Substitutions in a minibinder against a bacterial ATPase

The site on this bacterial ATPase posed a mixed chemical problem. A proline-rich loop led into a helix that exposed leucine, tryptophan and valine among polar glutamines, and a neighbouring helix carried charged side chains. A binder had to cover the nonpolar surface while leaving the polar groups with partners or access to water. All structures and outcomes described here came from computational prediction, and none from experiment.

Target sequence, possibly a single domain of the protein: MTIAIPIAEGRLAQHFGHCAQFAIISVDPDTKEILARTDVDAPPHQPGLLPQWLAVQGVTTVIAGGMGQRAQDIFHSEGIATLIGAPADTPERLVAAHLAGTLKLGDNVCDH

Starting design, a 64-residue minibinder: SQEEEDDEEALTEEQLLRIFRQALRTYLERRRQNAGSADAERLDRRFMRFLRFLRREMRRARQQ

Predicted starting complex, target first:
């Protein structure tokens, strides 16, 4: 299981398409342990680029604050789950909360 | 249409080559880790789709 989280200043960046980096976190789904974290520089914003670029990273799940519909559609077409409306927290805490079933999701901040 | 109501700007050839090189390195590492598994085939299809996307963007950059 590989989880991507857009980050700014050590925490989840609110907007999926406006982040300098992604935290790419590998997780053992049986033990719920974080096996590795790699922070990768985000490519420049371009329609359709980020979702396909993340798919090549082997990503299975994205946790984001806000995400536009086009990006969601592309992730769905790649079989990648999207968790939208996540709070600004550290990647490790977001992943831990998701795996524990306690992650609280709010509104998609991109839809206001 | 995009992830946000964001500024759209055509990518330059230099940006596209940088993106390609990073993606290729990641793909080869992931492919090595998943050798002989069903996940390897998924990675191959994802990478090929990404290459077709980059090829279209490269053509667009050259036309401008």

The binder began with an N-terminal loop lying along target residues Pro44 to Pro47, followed by two helices that met the target helix bearing Trp53 and Val56. At each step, a script made one or more substitutions in the template, meaning the best design up to that point, and the variant was compared with that template.

Step 1 made Arg46Met, and the variant was expected to be a weaker binder. From the binder's second helix, Arg46 had formed a salt bridge with target Glu78, hydrogen-bonded to the backbone of Ala55, Val59 and Glu78, and rested against Ala55 and Ile80. Methionine kept only the Ala55 contact, and the pose shifted. Its thioether probably could not replace the charge and hydrogen-bond donors of the guanidinium group. Arg46 stayed.

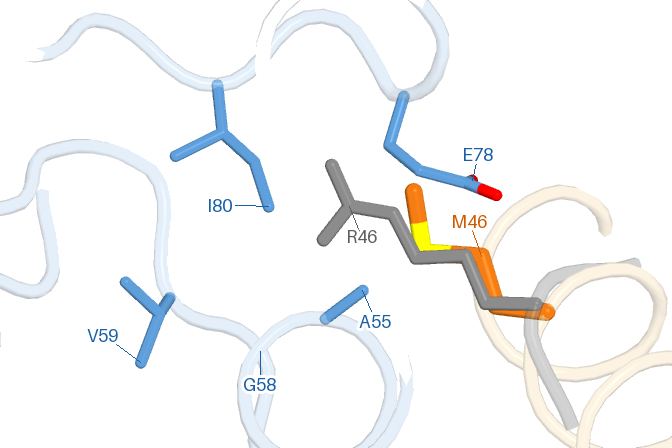
Arg46Met near target Ala55, Val59, Glu78 and Ile80, with the old side chain in gray, the new one in orange and target residues in blue. Here and below, any dashes link polar atoms that lie close in one sampled model; the text counts only contacts that most of the models share.

Step 2 made Glu8Tyr + Glu9Pro in the binder's loop, giving what was expected to be a stronger binder. Glu8 had lain against target Pro47, whereas Tyr8 covered both Pro47 and His45 and hydrogen-bonded to the histidine. Binder position 9 only grazed target Gln46 before and after. Aromatic rings pair well with proline and histidine, and Pro9 may have stiffened the loop, but neither substitution was tried alone. Both entered the template.

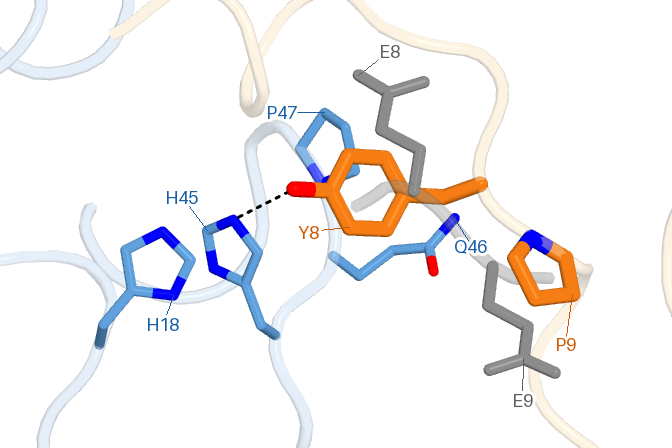
Glu8Tyr + Glu9Pro beside target His18, His45, Gln46 and Pro47.

With Glu57Gln in step 3, the design was expected to bind more strongly. Glu57, on the binder's second helix, had hydrogen-bonded to target Gln46. The new glutamine hardly reached that residue, which instead bonded to the backbone of binder Pro9. A neutral amide may have been easier to accommodate than a carboxylate beside this loop, although the contacts did not settle the cause. The substitution was carried forward.

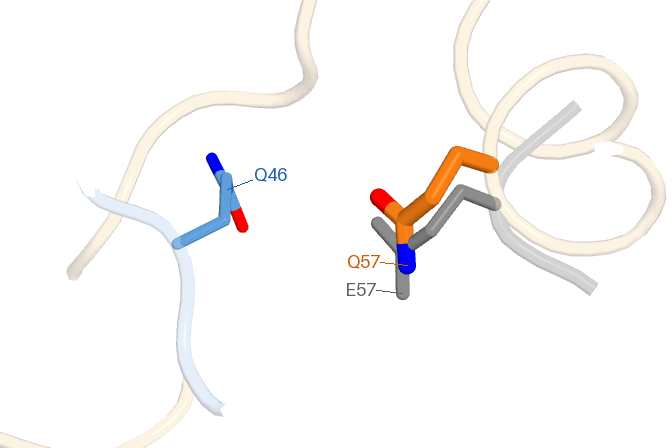
Binder Glu57Gln beside target Gln46.

Step 4, Ala10Pro, left the expected binding strength about the same. Both side chains at this binder loop position merely brushed target Gln46, so the extra proline brought no new contact. The template kept Ala10.

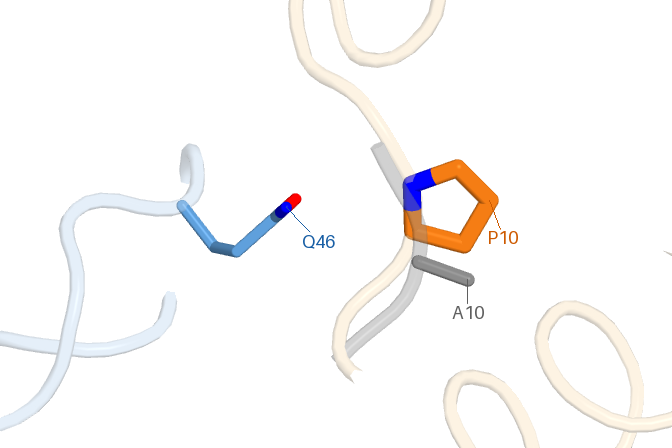
Ala10Pro shown with target Gln46.

Step 5 made Tyr27Met in the binder's first helix, and the result was expected to be neither a stronger nor a weaker binder. Tyrosine had only skimmed target Val56, and methionine had no lasting contact, suggesting that the ring contributed little to the interface. Tyr27 was retained.

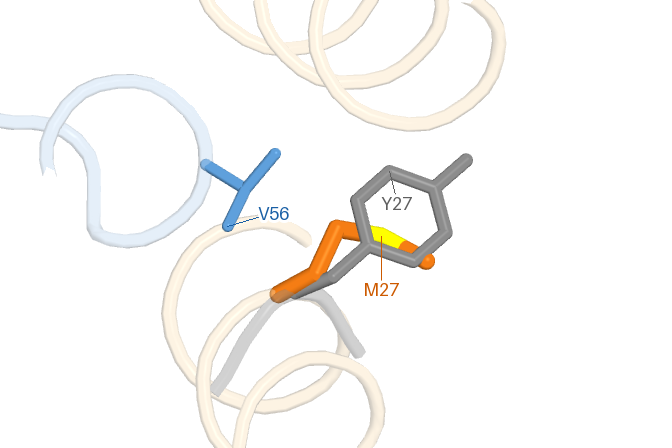
Tyr27Met shown with target Val56.

Step 6 introduced Phe50Leu, which was expected to make a stronger binder. From the second helix, Phe50 had touched target Leu49, Gln52, Trp53 and Val56, while leucine reached only Gln52 and Val56. Elsewhere, binder Glu5 gained a salt bridge to target Arg70, binder Ile19 met target Pro44, and binder Arg49 settled against target Gln52. Hydrogen bonds from the binder's Pro9 backbone to target Gln46 and from its Gln22 to target Gln57 disappeared. A smaller side chain that was still hydrophobic may have let the surrounding surfaces fit better. This variant became the template.

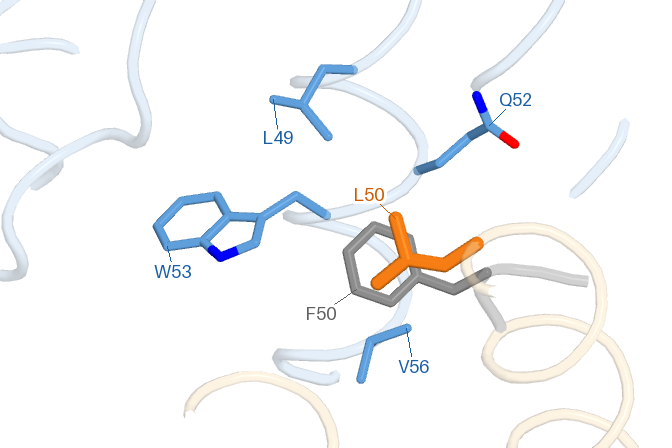
Phe50Leu among target Leu49, Gln52, Trp53 and Val56.

Ala23Ser, in step 7, was expected to give a binder of similar strength. Alanine on the first helix had lightly touched target Val56, and serine brushed both Val56 and Trp53 without forming a hydrogen bond. Binder Arg49 lost its contact with target Gln52 and its hydrogen bond to Ser77, at no evident net cost. Ala23 remained.

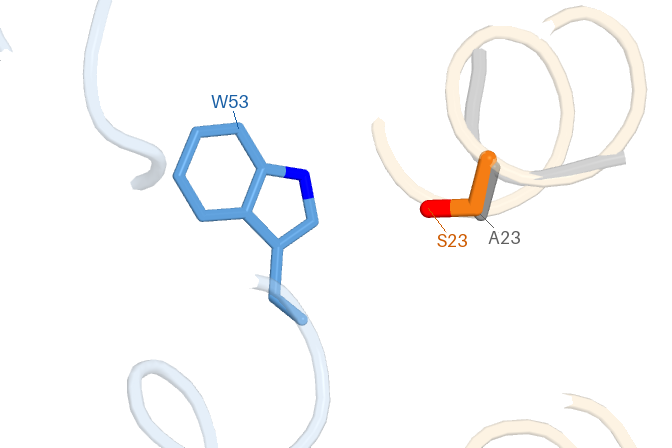
Ala23Ser beside target Trp53.

Step 8 made Gln57Lys in the binder, and weaker binding was expected. In the current template, binder Gln57 lay against target Gln46 and hydrogen-bonded to it, whereas lysine scarcely reached it. Binder Arg49 also let go of target Gln52 and Ser77, although the binder's Pro9 regained its backbone bond to target Gln46 and its Leu43 met target Val56. With glutamate and lysine both behind glutamine, the position seemed to prefer a neutral amide to either charge. The glutamine was kept.

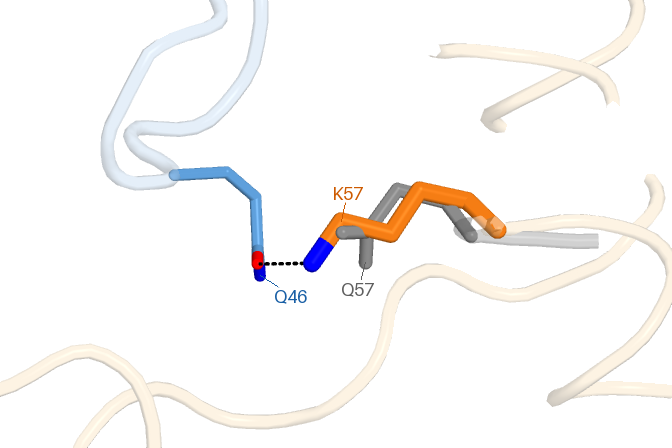
Binder Gln57Lys next to target Gln46.

After Arg21Ala in step 9, the design was expected to bind about as well as the template. Neither residue at this first-helix position made a persistent target contact, which probably explained the tolerance. Binder Leu43 picked up target Val56, while binder Arg49 lost target Gln52 and Ser77. The substitution was not adopted.

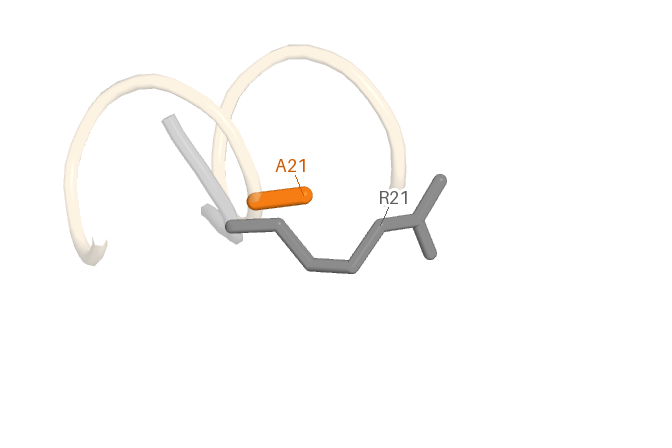
Arg21Ala, with no target residue near enough to be drawn.

Step 10 made Arg30Ile, with essentially no change in expected strength. Both residues leaned on target Gln57 from the first helix, suggesting that a sizeable aliphatic surface served there without a charge. Binder Leu43 gained target Val56, binder Arg46 bonded to the backbone of target Val59, and binder Arg49 moved its packing from target Gln52 to Glu78. The template kept Arg30.

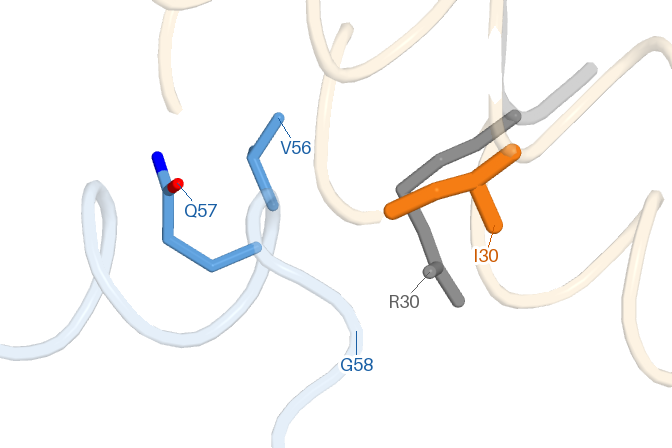
Arg30Ile near target Val56, Gln57 and Gly58.

The Leu50Tyr variant of step 11 was expected to be a much weaker binder. Tyrosine restored the contacts that phenylalanine had made with target Leu49 and Trp53. However, binder Arg49 lost target Gln52 and Ser77, and binder Gln57 lost its hydrogen bond to target Gln46. The ring may have propped the helix away from these partners while putting a hydroxyl in a largely nonpolar patch. Leu50 stayed.

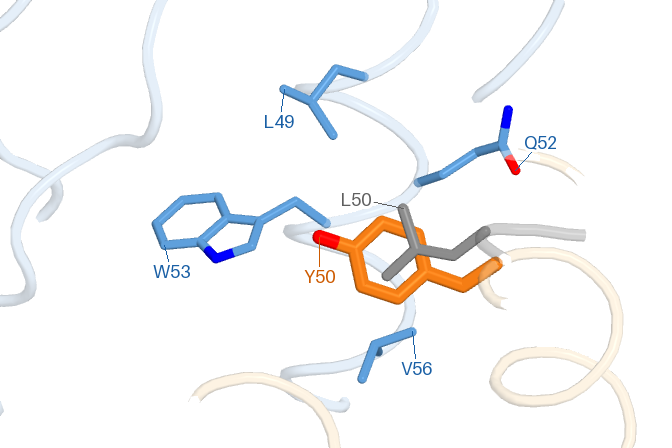
Leu50Tyr against target Leu49, Gln52, Trp53 and Val56.

Step 12 combined Glu3Phe + Arg30Thr, and far weaker binding was expected. Binder loop position 3 had no stable target contact with either side chain. Thr30 no longer held target Gln57 as arginine and isoleucine had. Hydrogen bonds from binder Gln22 to target Trp53 and from binder Arg49 to target Ser77 also went, though binder Leu43 gained target Val56. Threonine may have offered too little nonpolar surface, but its effect could not be separated from that of Phe3. Neither was kept.

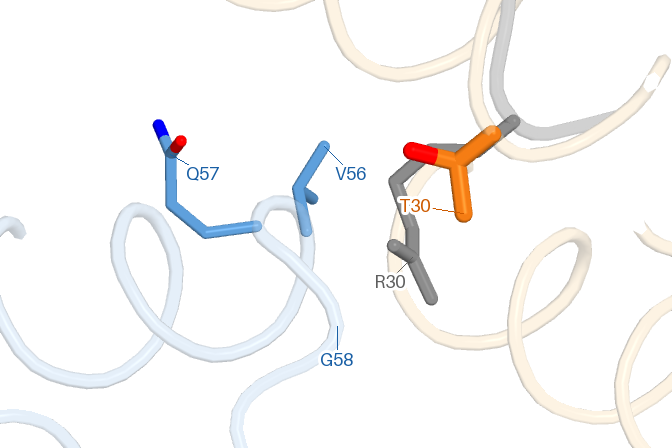
Arg30Thr near target Val56, Gln57 and Gly58.

Step 13 made Ser1Tyr + Leu50Arg, producing a design expected to be a far weaker binder. It could not be placed reliably on the target, so no new contacts could be read. Ser1 had been free of lasting contact, whereas Leu50 had sat against target Gln52 and Val56. Burying a charge there was a plausible cause, though the paired change left this unproven. The template stood.

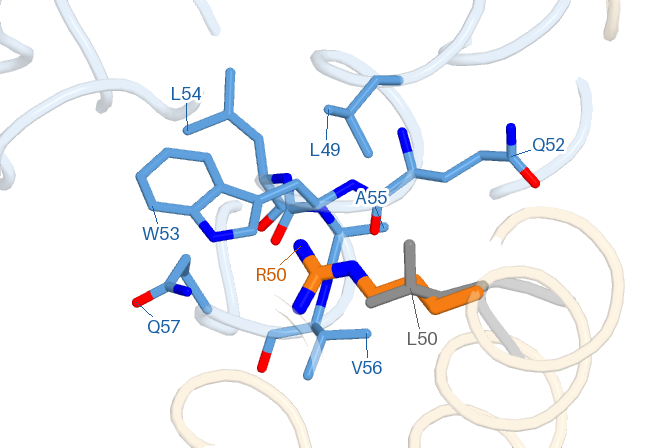
Leu50Arg laid onto the earlier design's pose, near target Leu49, Gln52, Trp53 and Val56.

For Gln22Lys + Phe47Ile in step 14, the expectation was a much weaker binder. Lys22 on the first helix still lay against target Trp53 but lacked the hydrogen bond that glutamine had made. Ile47 on the second helix kept phenylalanine's contact with target Val56. Binder Gln57 lost its hold on target Gln46, and binder Arg49 left target Gln52. Lysine cannot accept a hydrogen bond from an indole NH, and isoleucine offers less surface than phenylalanine, so either could have contributed. Both were discarded.

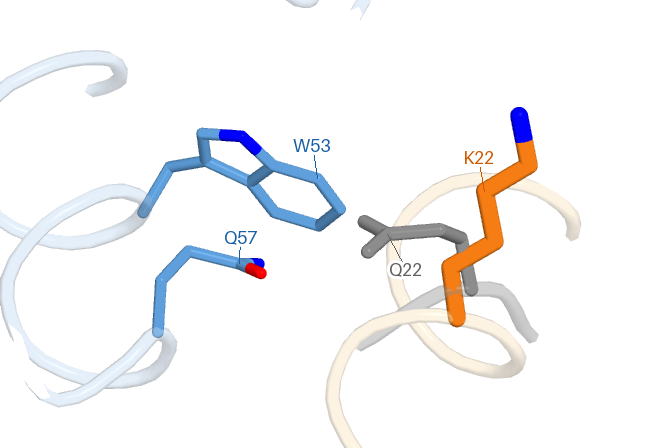
Gln22Lys beside target Trp53 and Gln57.

Step 15 made Ile19Tyr, which was expected to weaken binding greatly. From the first helix, Ile19 had fitted against target Pro43, Pro44 and Leu49, where loop met helix. Tyrosine retained the prolines but lost Leu49, while binder Gln22 came away from target Trp53 and binder Leu11 from target Gln46. The long, flat ring probably fitted this corner poorly and displaced its neighbours. Ile19 was retained.

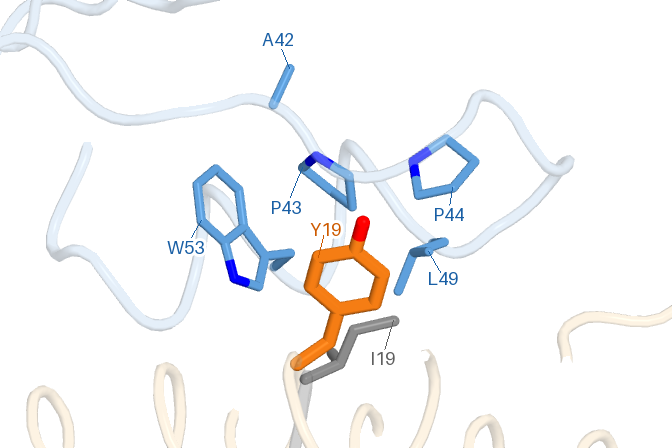
Ile19Tyr among target Pro43, Pro44, Leu49 and Trp53.

Leu50Thr, in step 16, gave a design expected to be a far weaker binder. Leucine had covered target Gln52 and Val56, but with threonine no trustworthy bound arrangement emerged. The short, polar side chain probably covered the patch poorly, and its branching near the backbone may also have unsettled the helix. The template was unchanged.

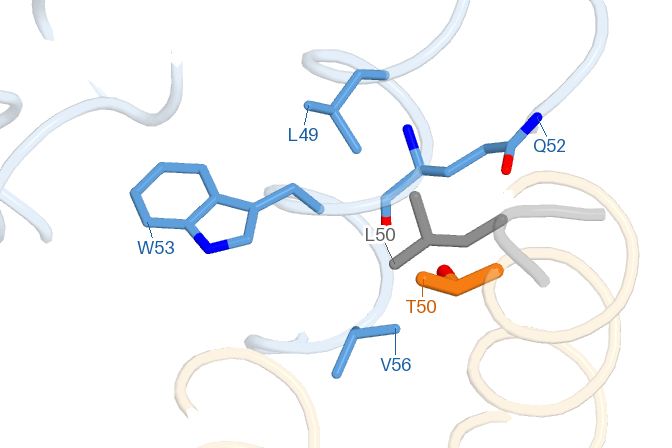
Leu50Thr shown with target Leu49, Gln52, Trp53 and Val56.

Step 17 made Arg46Tyr, and the variant was expected to bind more weakly. Tyrosine touched target Ala55, Val56 and Glu78 and kept a hydrogen bond to the Glu78 backbone, but gave up the salt bridge, the Ala55 backbone bond and the Ile80 contact. The binder's Leu11 and Ile19 lost target Pro44 and Pro43, respectively, and its Gln22 lost the bond to target Trp53. As with methionine, packing apparently could not replace arginine's charge and multiple donors. Arg46 remained.

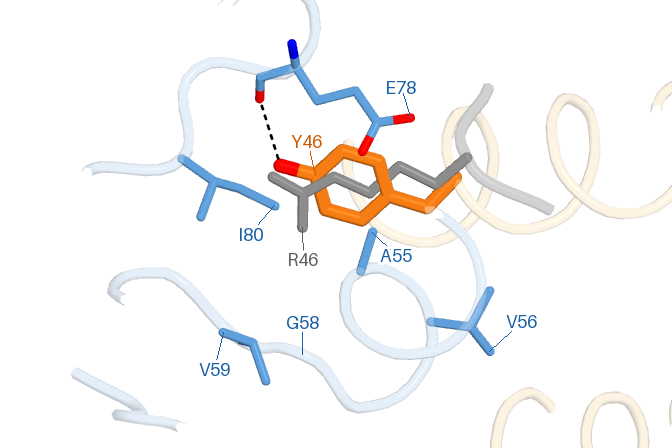
Arg46Tyr near target Ala55, Val56, Glu78 and Ile80.

Step 18 paired Thr26Met + Leu50Thr, and a much weaker binder was expected. Thr26 on the first helix had rested against target Gln57, but the variant's placement was too uncertain to assign contacts. Leu50Thr alone had behaved the same way, so Met26 evidently did not rescue it, and its own effect remained unknown. Neither was adopted.

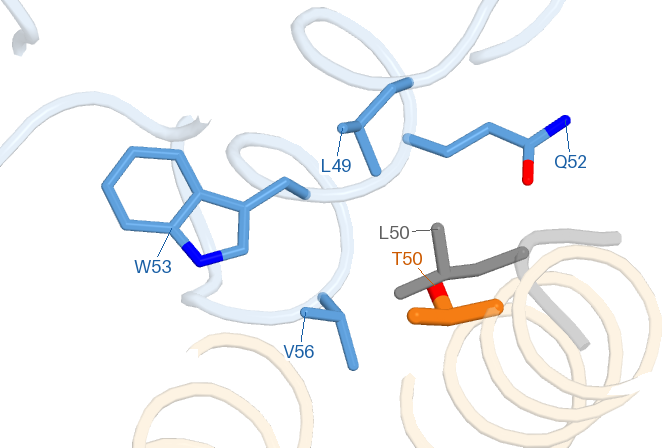
Leu50Thr in the double variant, with target Leu49, Gln52, Trp53 and Val56.

The best design overall was the template from step 6, carrying Glu8Tyr + Glu9Pro + Phe50Leu + Glu57Gln. It was expected to be a far stronger binder than the starting design, and its interface was predicted with confidence.

Final sequence: SQEEEDDYPALTEEQLLRIFRQALRTYLERRRQNAGSADAERLDRRFMRLLRFLRRQMRRARQQ

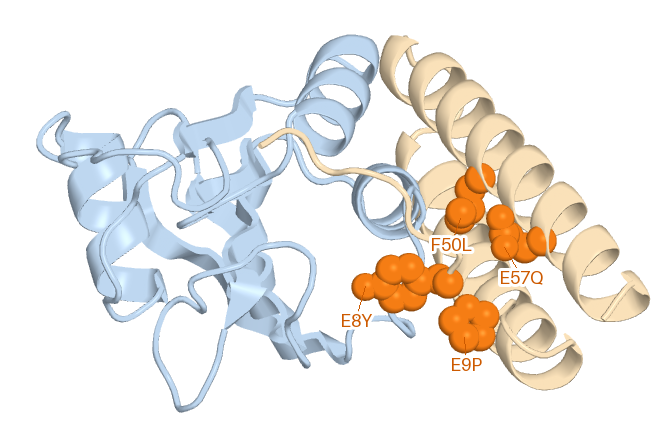
The whole final complex, with the target in pale blue, the binder in pale orange and side chains that differ from the start as orange spheres.

Overall, the predictions favored a hydrophobic centre of moderate bulk. Binder position 50 did best with leucine against target Gln52 and Val56, and position 19 with isoleucine against target Pro43, Pro44 and Leu49, while binder Phe47 also covered Val56. Along the target's His45 to Pro47 stretch, they favored the binder pair Tyr8 and Pro9.

Around that centre, the predictions favored specific polar partners: arginine at binder position 46 for target Glu78 and nearby backbone carbonyls, and neutral glutamine at binder position 57 for target Gln46. The best model also joined binder Gln22 to target Trp53, binder Arg49 to target Ser77 and Glu78, and binder Glu5 to target Arg70, though none of these was tested alone. Binder positions 10, 21, 23, 27 and 30 each tolerated a single substitution without gain. The changes to avoid, by these predictions, were tyrosine at binder position 19, an aromatic or small polar residue at 50, a charge at 57, and loss of the arginine at 46.